Nanobody design against a plasmid stabilization system protein from Clostridia

Target sequence: MKIIFSKQALKFLSLQDAKTAKRIIDAIENNLSEKPFKGDIKVLKGREELRLRVGNIRVIFTVKGNEVHILTIGYRGDVYK

Starting nanobody (VHH), numbered sequentially along the chain: QVQLQESGGGLVQAGGSLRLSCAASRSIDDALYLNWYRQPPGMQRELVATIAISGKLRYADSVKGRFTISRDRARNTVYLQMNSLKPEDTGVYYCNAFRFDTELNGWADYWGQGTQVTVSS

This is the structural model for those sequences.
Amino acid sequence: MKIIFSKQALKFLSLQDAKTAKRIIDAIENNLSEKPFKGDIKVLKGREELRLRVGNIRVIFTVKGNEVHILTIGYRGDVYK
Amino acid sequence: QVQLQESGGGLVQAGGSLRLSCAASRSIDDALYLNWYRQPPGMQRELVATIAISGKLRYADSVKGRFTISRDRARNTVYLQMNSLKPEDTGVYYCNAFRFDTELNGWADYWGQGTQVTVSS
């Protein structure tokens, strides 16, 4: 699976310290690079979007063919607003 | 593939100044982080300064107020202005870019070979 990061996702990562940003990136790649996906994933009601939980971080993504599109990264509660 | 090359190191007396340059072989505008690290003699490499892709700047406490990281996008170059140098600033200084590599399909660190800075008392 190709993993594609949105502008919002990259901006969120750039605001973290480097250690935290690399940990989040590693979790995304480890859980979402191959089907079946790993990790704490929920389908969001009324949406085609999925949510991966990484500690207090939430990753909103979609799947289009062989591509995983990382739409939003944020803290719990903030990504649903 | 990005090649990074540091320059501007040398011998300087305490209280002096140096400006380090890091030339990239191509654009590094897509780097999530552009960093300067240093490795003091007999010690581990330590982070000195960062430019995040957002434009946010960060500095190690030991260099705040004395060092300034900057960049020239047109020249694909990152700078470290080092003022009020101390013997404790002695070490090999490394340029680093953390960016997505399309050939690896993953995030990677790119490192220069380093430039020596020696501050005599």
């Amino acid at each position: 699976m190709k993993i594609i990061f949105s502008k919002q996702a990259l901006k969120f990562l750039s605001l973290q310290d480097a250690k935290t940003a690399k940990r989040i990136i590693d979790a995304i790649e480890n859980n979402l690079s191959e089907k079946p996906f790993k990790g704490d994933i929920k389908v969001l009601k009324g949406r085609e979007e999925l949510r991966l939980r990484v500690g207090n971080i939430r990753v909103i993504f979609t799947v289009k063919g062989n591509e995983v599109h990382i739409l939003t990264i944020g803290y719990r509660g903030d990504v649903y607003k | 593939q990005v090649q990074l090359q540091e320059s501007g190191g040398g011998l300087v007396q305490a209280g002096g100044s140096l400006r380090l340059s890091c030339a990239a072989s191509r654009s590094i505008d897509d780097a999530l982080y552009l960093n300067w690290y240093r490795q003091p003699p007999g010690m581990q490499r330590e982070l000195v300064a960062t430019i995040a892709i957002s434009g946010k700047l960060r500095y190690a406490d030991s260099v705040k107020g004395r060092f300034t990281i900057s960049r020239d996008r047109a020249r694909n170059t990152v700078y470290l202005q080092m003022n009020s140098l101390k013997p404790e600033d002695t070490g090999v200084y490394y340029c680093n870019a953390f960016r997505f590599d399309t050939e690896l399909n993953g995030w990677a660190d790119y490192w220069g070979q380093g430039t020596q800075v020696t501050v005599s008392s």

None of these binders has been made or assayed; every structure and binding outcome is a prediction.

1. Swapped into the starting design, the Phe98 to Glu replacement is predicted to impair binding. In the parent, this CDR3 ring rests against target Lys22 and Ile25. Glutamate could in principle pair with the lysine, but the candidate has no reliable pose, suggesting that hydrophobic cover matters more here.

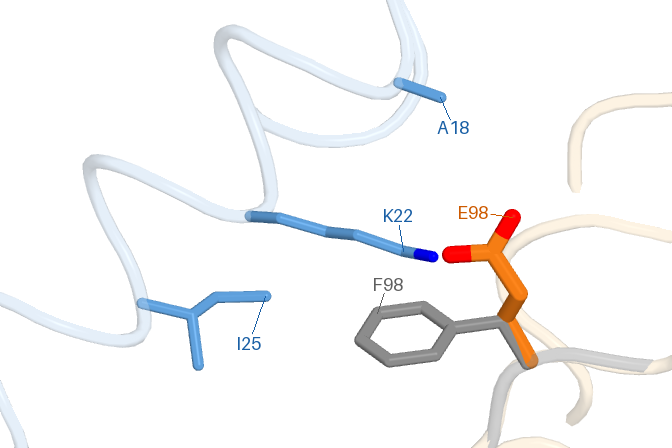
Binder Phe98 (gray) to Glu (orange), overlaid on the parent's pose, with target Ala18, Lys22 and Ile25 in blue. Throughout, dashed lines are the polar contacts of just the one model drawn; some don't hold up in repeat predictions, and the text doesn't count them.

2. What Leu32 to Phe produces is weaker predicted binding. The CDR1 leucine fits against Leu13 and Ser14 on a target helix, and the phenylalanine version cannot be placed with confidence. The side chain remains hydrophobic, so the likely difficulty is the size or shape of the ring.

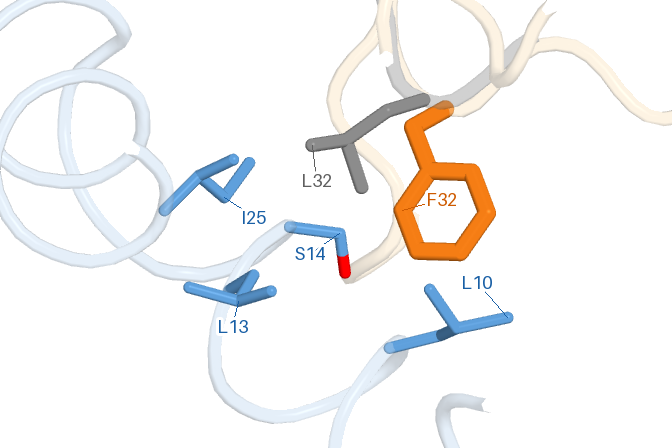
Leu32 to Phe on the parent's pose, with target Leu10, Leu13, Ser14 and Ile25.

3. The Tyr33 to Arg replacement reduces computed affinity. This CDR1 tyrosine hydrogen-bonds to the backbone of target Leu13 and Gln16 and lies against Ala18 and Ala21. With arginine the binding mode is uncertain; a flexible, charged chain is probably a poor cover for two alanines.

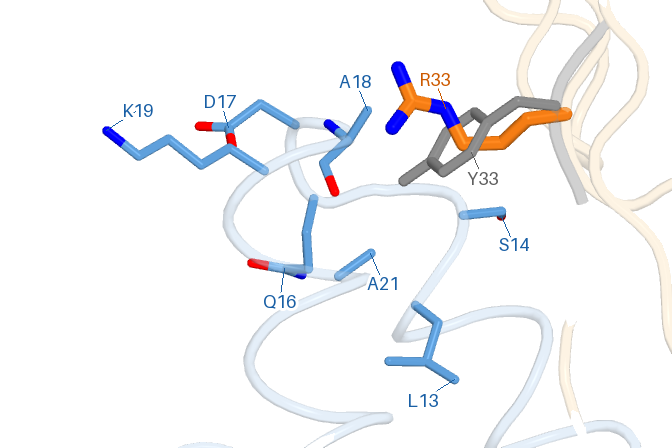
Tyr33 to Arg on the parent's pose, near target Leu13, Gln16, Ala18 and Ala21.

4. Predicted binding with Tyr33 to Asp worsens. No dependable pose emerges to compare with the tyrosine's hydrogen bonds and packing. Aspartate is short and costly to bury, and with both charges now faring poorly, loss of the ring is a plausible common cause.

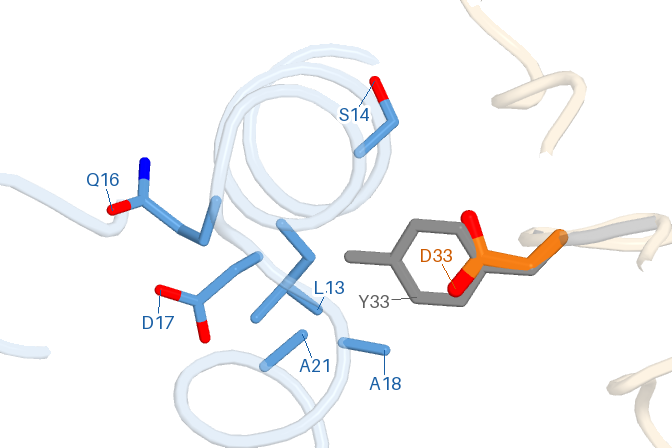
Tyr33 to Asp on the parent's pose, near target Leu13, Gln16, Ala18 and Ala21.

5. Per the model, Ala52 to Asn probably does not alter affinity. Either side chain at this CDR2 position leans on target Ser14. Elsewhere, binder Trp107 gains a backbone hydrogen bond to target Glu29, while binder Arg58 loses its bond to the backbone of target Gln16. These shifts may offset each other, and the parent keeps alanine.

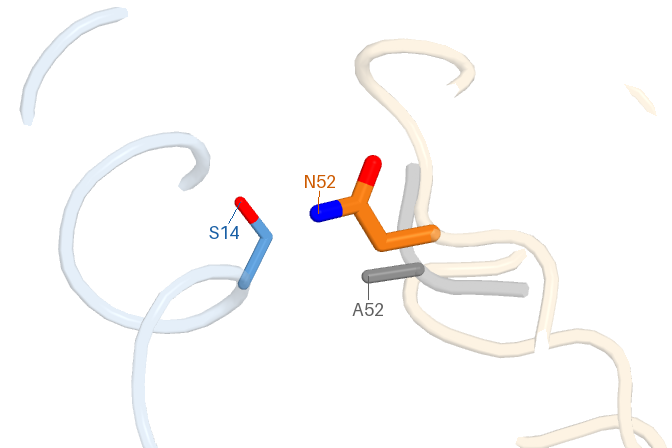
Ala52 to Asn beside target Ser14.

6. Introduced into the parent, Leu32 to Ile impairs modelled binding. The leucine's fit against target Leu13 and Ser14 gives way to an uncertain pose. Isoleucine has the same size but branches closer to the backbone, which suggests that this site is sensitive to shape.

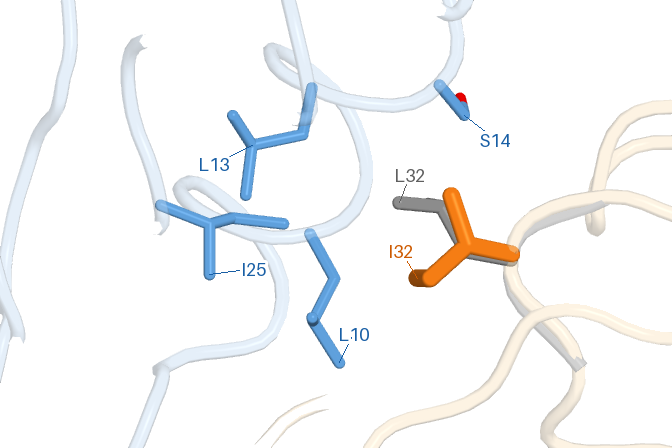
Leu32 to Ile on the parent's pose, with target Leu10, Leu13, Ser14 and Ile25.

7. What Asp109 to Tyr yields is weaker computed binding. The CDR3 aspartate forms a salt bridge with target Lys22, which a neutral tyrosine cannot do. The candidate is not confidently placed, so the lost charge and the added bulk both remain possible causes.

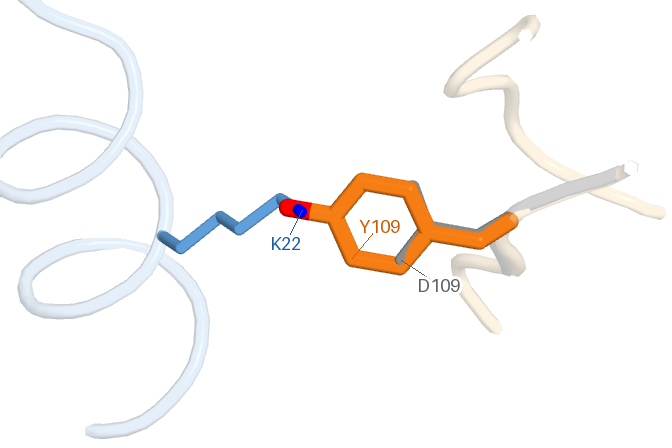
Asp109 to Tyr on the parent's pose, beside target Lys22.

8. The Ser54 to Asn replacement reduces predicted affinity. In the parent, this CDR2 serine hydrogen-bonds to target Ser14; with asparagine, no convincing arrangement is found. An amide can also form hydrogen bonds, but its longer reach may not suit the spacing.

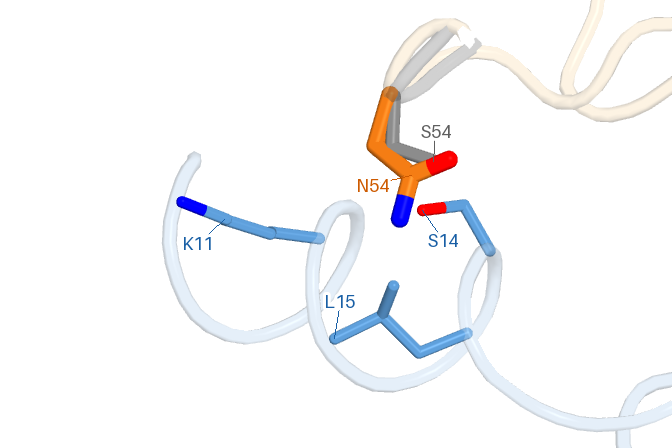
Ser54 to Asn on the parent's pose, with target Lys11, Ser14 and Leu15.

9. Modelled binding with Ser54 to Thr worsens. Threonine retains a hydroxyl, yet the pose is too doubtful to show whether the bond to target Ser14 survives. Together with the asparagine result, this implies little room for anything larger than serine.

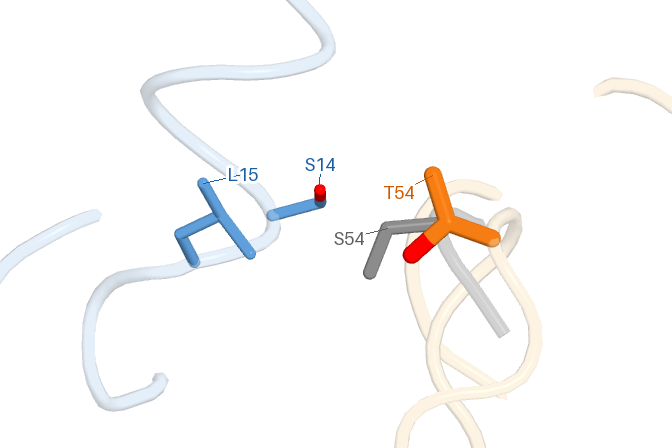
Ser54 to Thr on the parent's pose, with target Ser14 and Leu15.

10. Per the model, Tyr33 to Phe probably boosts affinity by a large margin. The ring stays against target Ala18 and Ala21 and now also meets Ser14. The hydrogen bonds to the target backbone at Leu13 and Gln16 disappear, as does the one from binder Arg58 to Gln16. The ring thus seems to be the valuable part, and it may seat better without a hydroxyl to accommodate. This candidate becomes the parent.

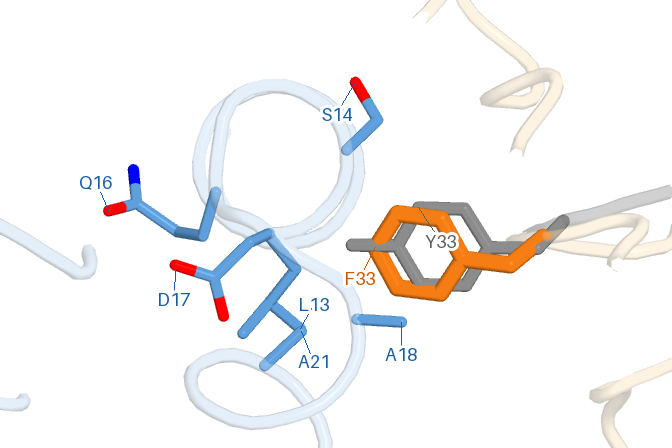
Tyr33 to Phe among target Leu13, Ser14, Gln16, Ala18 and Ala21.

11. Swapped into the new parent, Leu32 to Gly severely impairs predicted binding. Glycine has no side chain to set against target Leu13 and Ser14, and the pose becomes unreliable. It may also loosen CDR1. Larger, differently branched and smaller residues have now all fallen short of leucine.

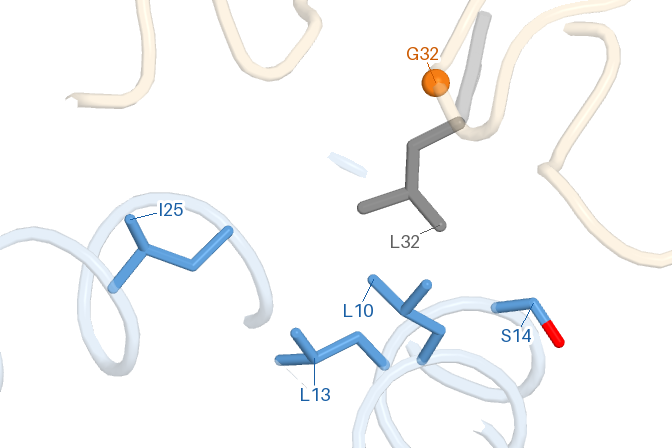
Leu32 to Gly with target Leu10, Leu13, Ser14 and Ile25.

12. What Phe98 to Glu produces in the Phe33 parent is much weaker modelled binding. The ring's contact with target Lys22 and Ile25 again gives way to an unresolved binding mode. The gain in CDR1 apparently does not make this CDR3 packing dispensable.

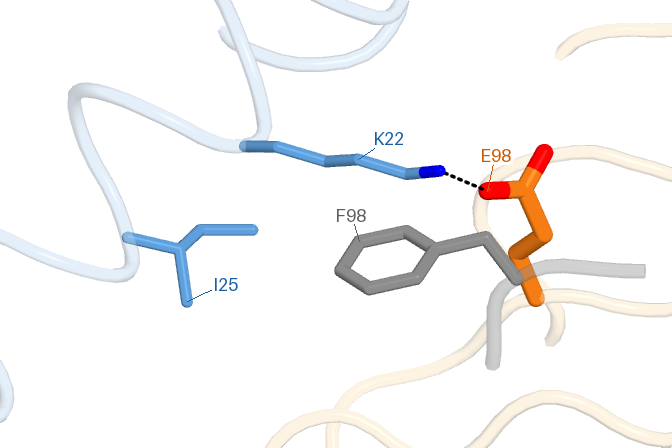
Phe98 to Glu with target Lys22 and Ile25.

13. The Asn105 to Gln replacement is neutral with respect to predicted affinity. Both amides only graze target Lys2, so an extra methylene at this peripheral CDR3 position probably has little to act on. The parent keeps asparagine.

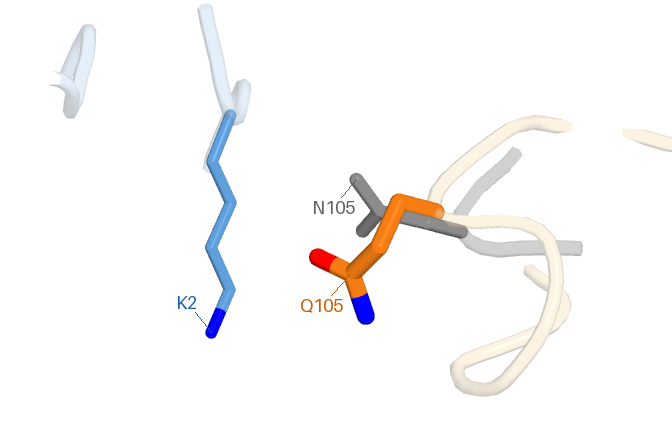
Asn105 to Gln near target Lys2.

14. Computed binding with Phe98 to Asp worsens sharply. As with glutamate, the ring that covers target Lys22 and Ile25 is gone and no trustworthy pose remains. Neither length of acid works, which points to a need for nonpolar surface despite the nearby positive charge.

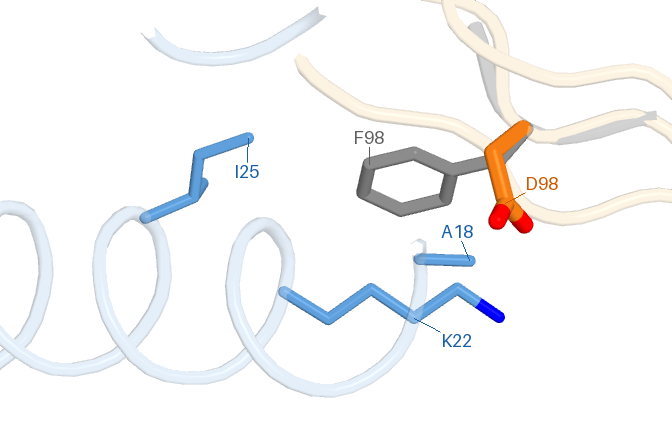
Phe98 to Asp on the parent's pose, with target Ala18, Lys22 and Ile25.

15. Per the model, Gly106 to Arg probably boosts affinity. This CDR3 position makes only glancing contact with target Glu29 before and after, so the contacts do not explain the gain. Longer-range attraction between the arginine and the acidic target residue is one possibility. The candidate becomes the parent, carrying Phe33 and Arg106.

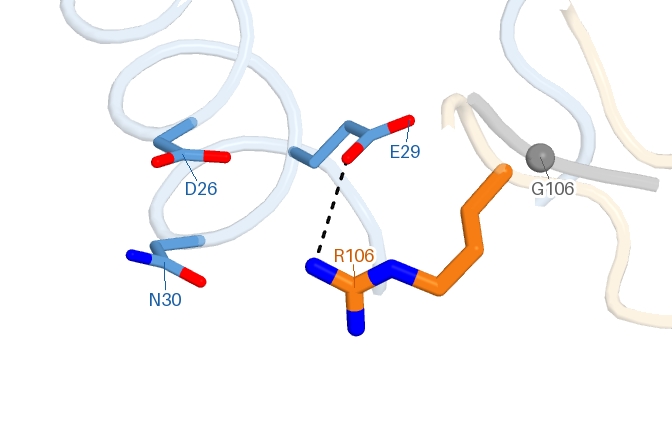
Gly106 to Arg with target Asp26, Glu29 and Asn30.

16. Placed in this parent, Arg106 to Lys does not appreciably alter predicted binding. Lysine brushes target Glu29 just as arginine does. Their equivalence fits a benefit from positive charge more than from arginine's particular shape. Arginine is retained.

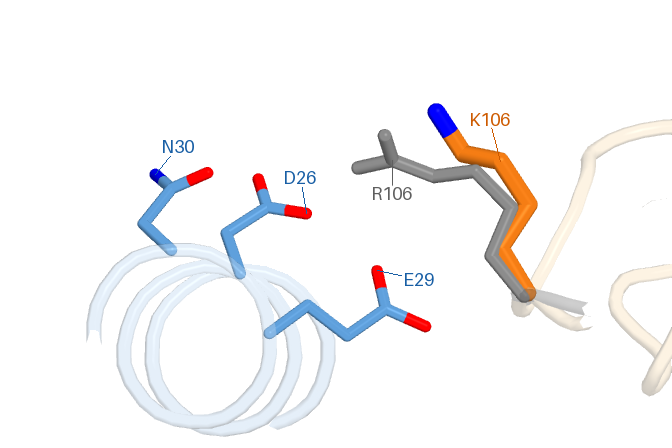
Arg106 to Lys with target Asp26, Glu29 and Asn30.

17. What Arg106 to Asn brings is weaker computed binding. The position still skims target Glu29, but neighbouring binder Trp107 loses the backbone hydrogen bond it makes to that residue in the parent. Both uncharged residues, glycine and asparagine, trail arginine, so a positive charge may help hold this stretch of loop near the target.

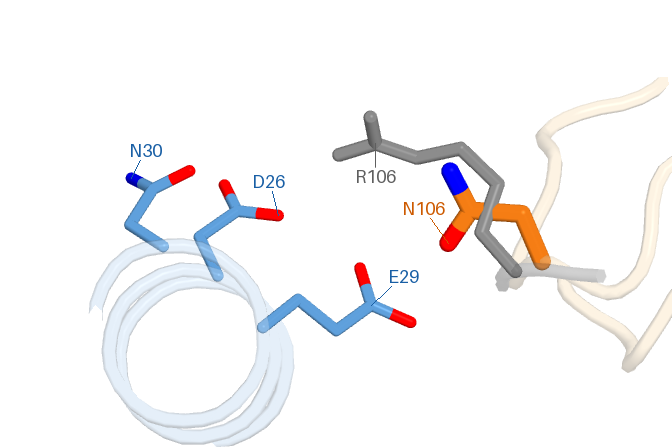
Arg106 to Asn with target Asp26, Glu29 and Asn30.

18. Predicted binding with Arg58 to Ser holds. The CDR2 arginine hydrogen-bonds to the backbone of target Leu15 and rests on Asp17, whereas serine makes no lasting contact. Those interactions seem to add little overall, perhaps because ordering a long, flexible side chain offsets their benefit. The parent is unchanged.

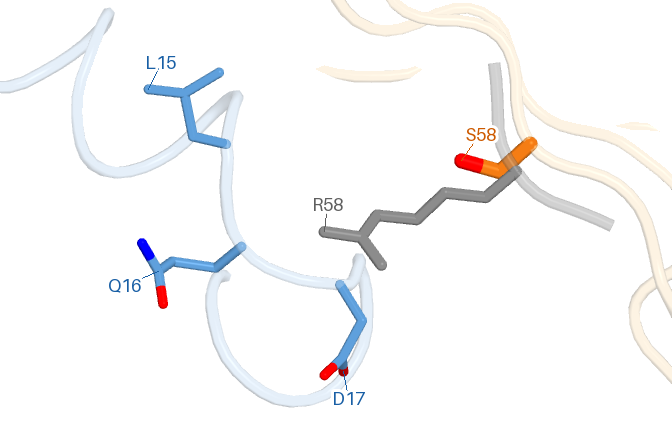
Arg58 to Ser with target Leu15, Gln16 and Asp17.

The best design is candidate 15, which combines Tyr33 to Phe with Gly106 to Arg. It is predicted to bind far better than the starting nanobody, and its interface is modelled with moderate confidence.

Final sequence: QVQLQESGGGLVQAGGSLRLSCAASRSIDDALFLNWYRQPPGMQRELVATIAISGKLRYADSVKGRFTISRDRARNTVYLQMNSLKPEDTGVYYCNAFRFDTELNRWADYWGQGTQVTVSS

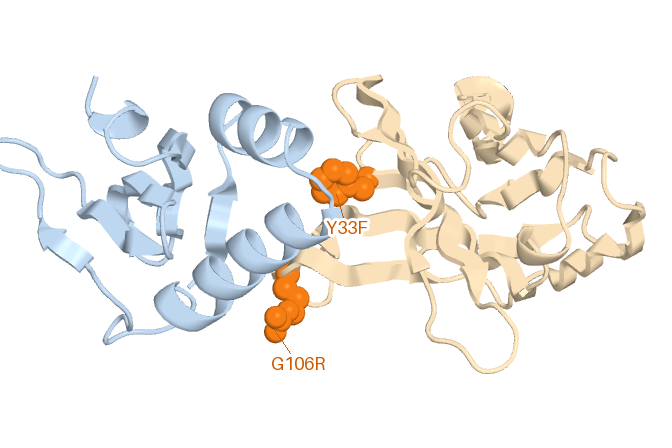
The final complex, with the target pale blue, the binder pale orange, and the replaced side chains Phe33 and Arg106 as orange spheres.

Against this target, the predictions favor well-fitted hydrophobic side chains on its helical surface. Binder position 33 does best with phenylalanine over target Ser14, Ala18 and Ala21, even at the cost of hydrogen bonds. Position 32 prefers leucine against target Leu13 and Ser14, and position 98 prefers phenylalanine to either acid against target Lys22 and Ile25. Binder Trp107 covers target Phe5, Leu10 and Ile25, though no replacement tests its contribution.

Around this core, the predictions favor a small serine at 54 to bond with target Ser14, aspartate at 109 to pair with target Lys22, and arginine or lysine at 106 near target Glu29. Binder positions 52, 58 and 105 each tolerate the one alternative tried. The changes to avoid are charged residues at 33, acids at 98, a different size or branching at 32, extra bulk at 54, tyrosine at 109, and loss of the positive charge at 106.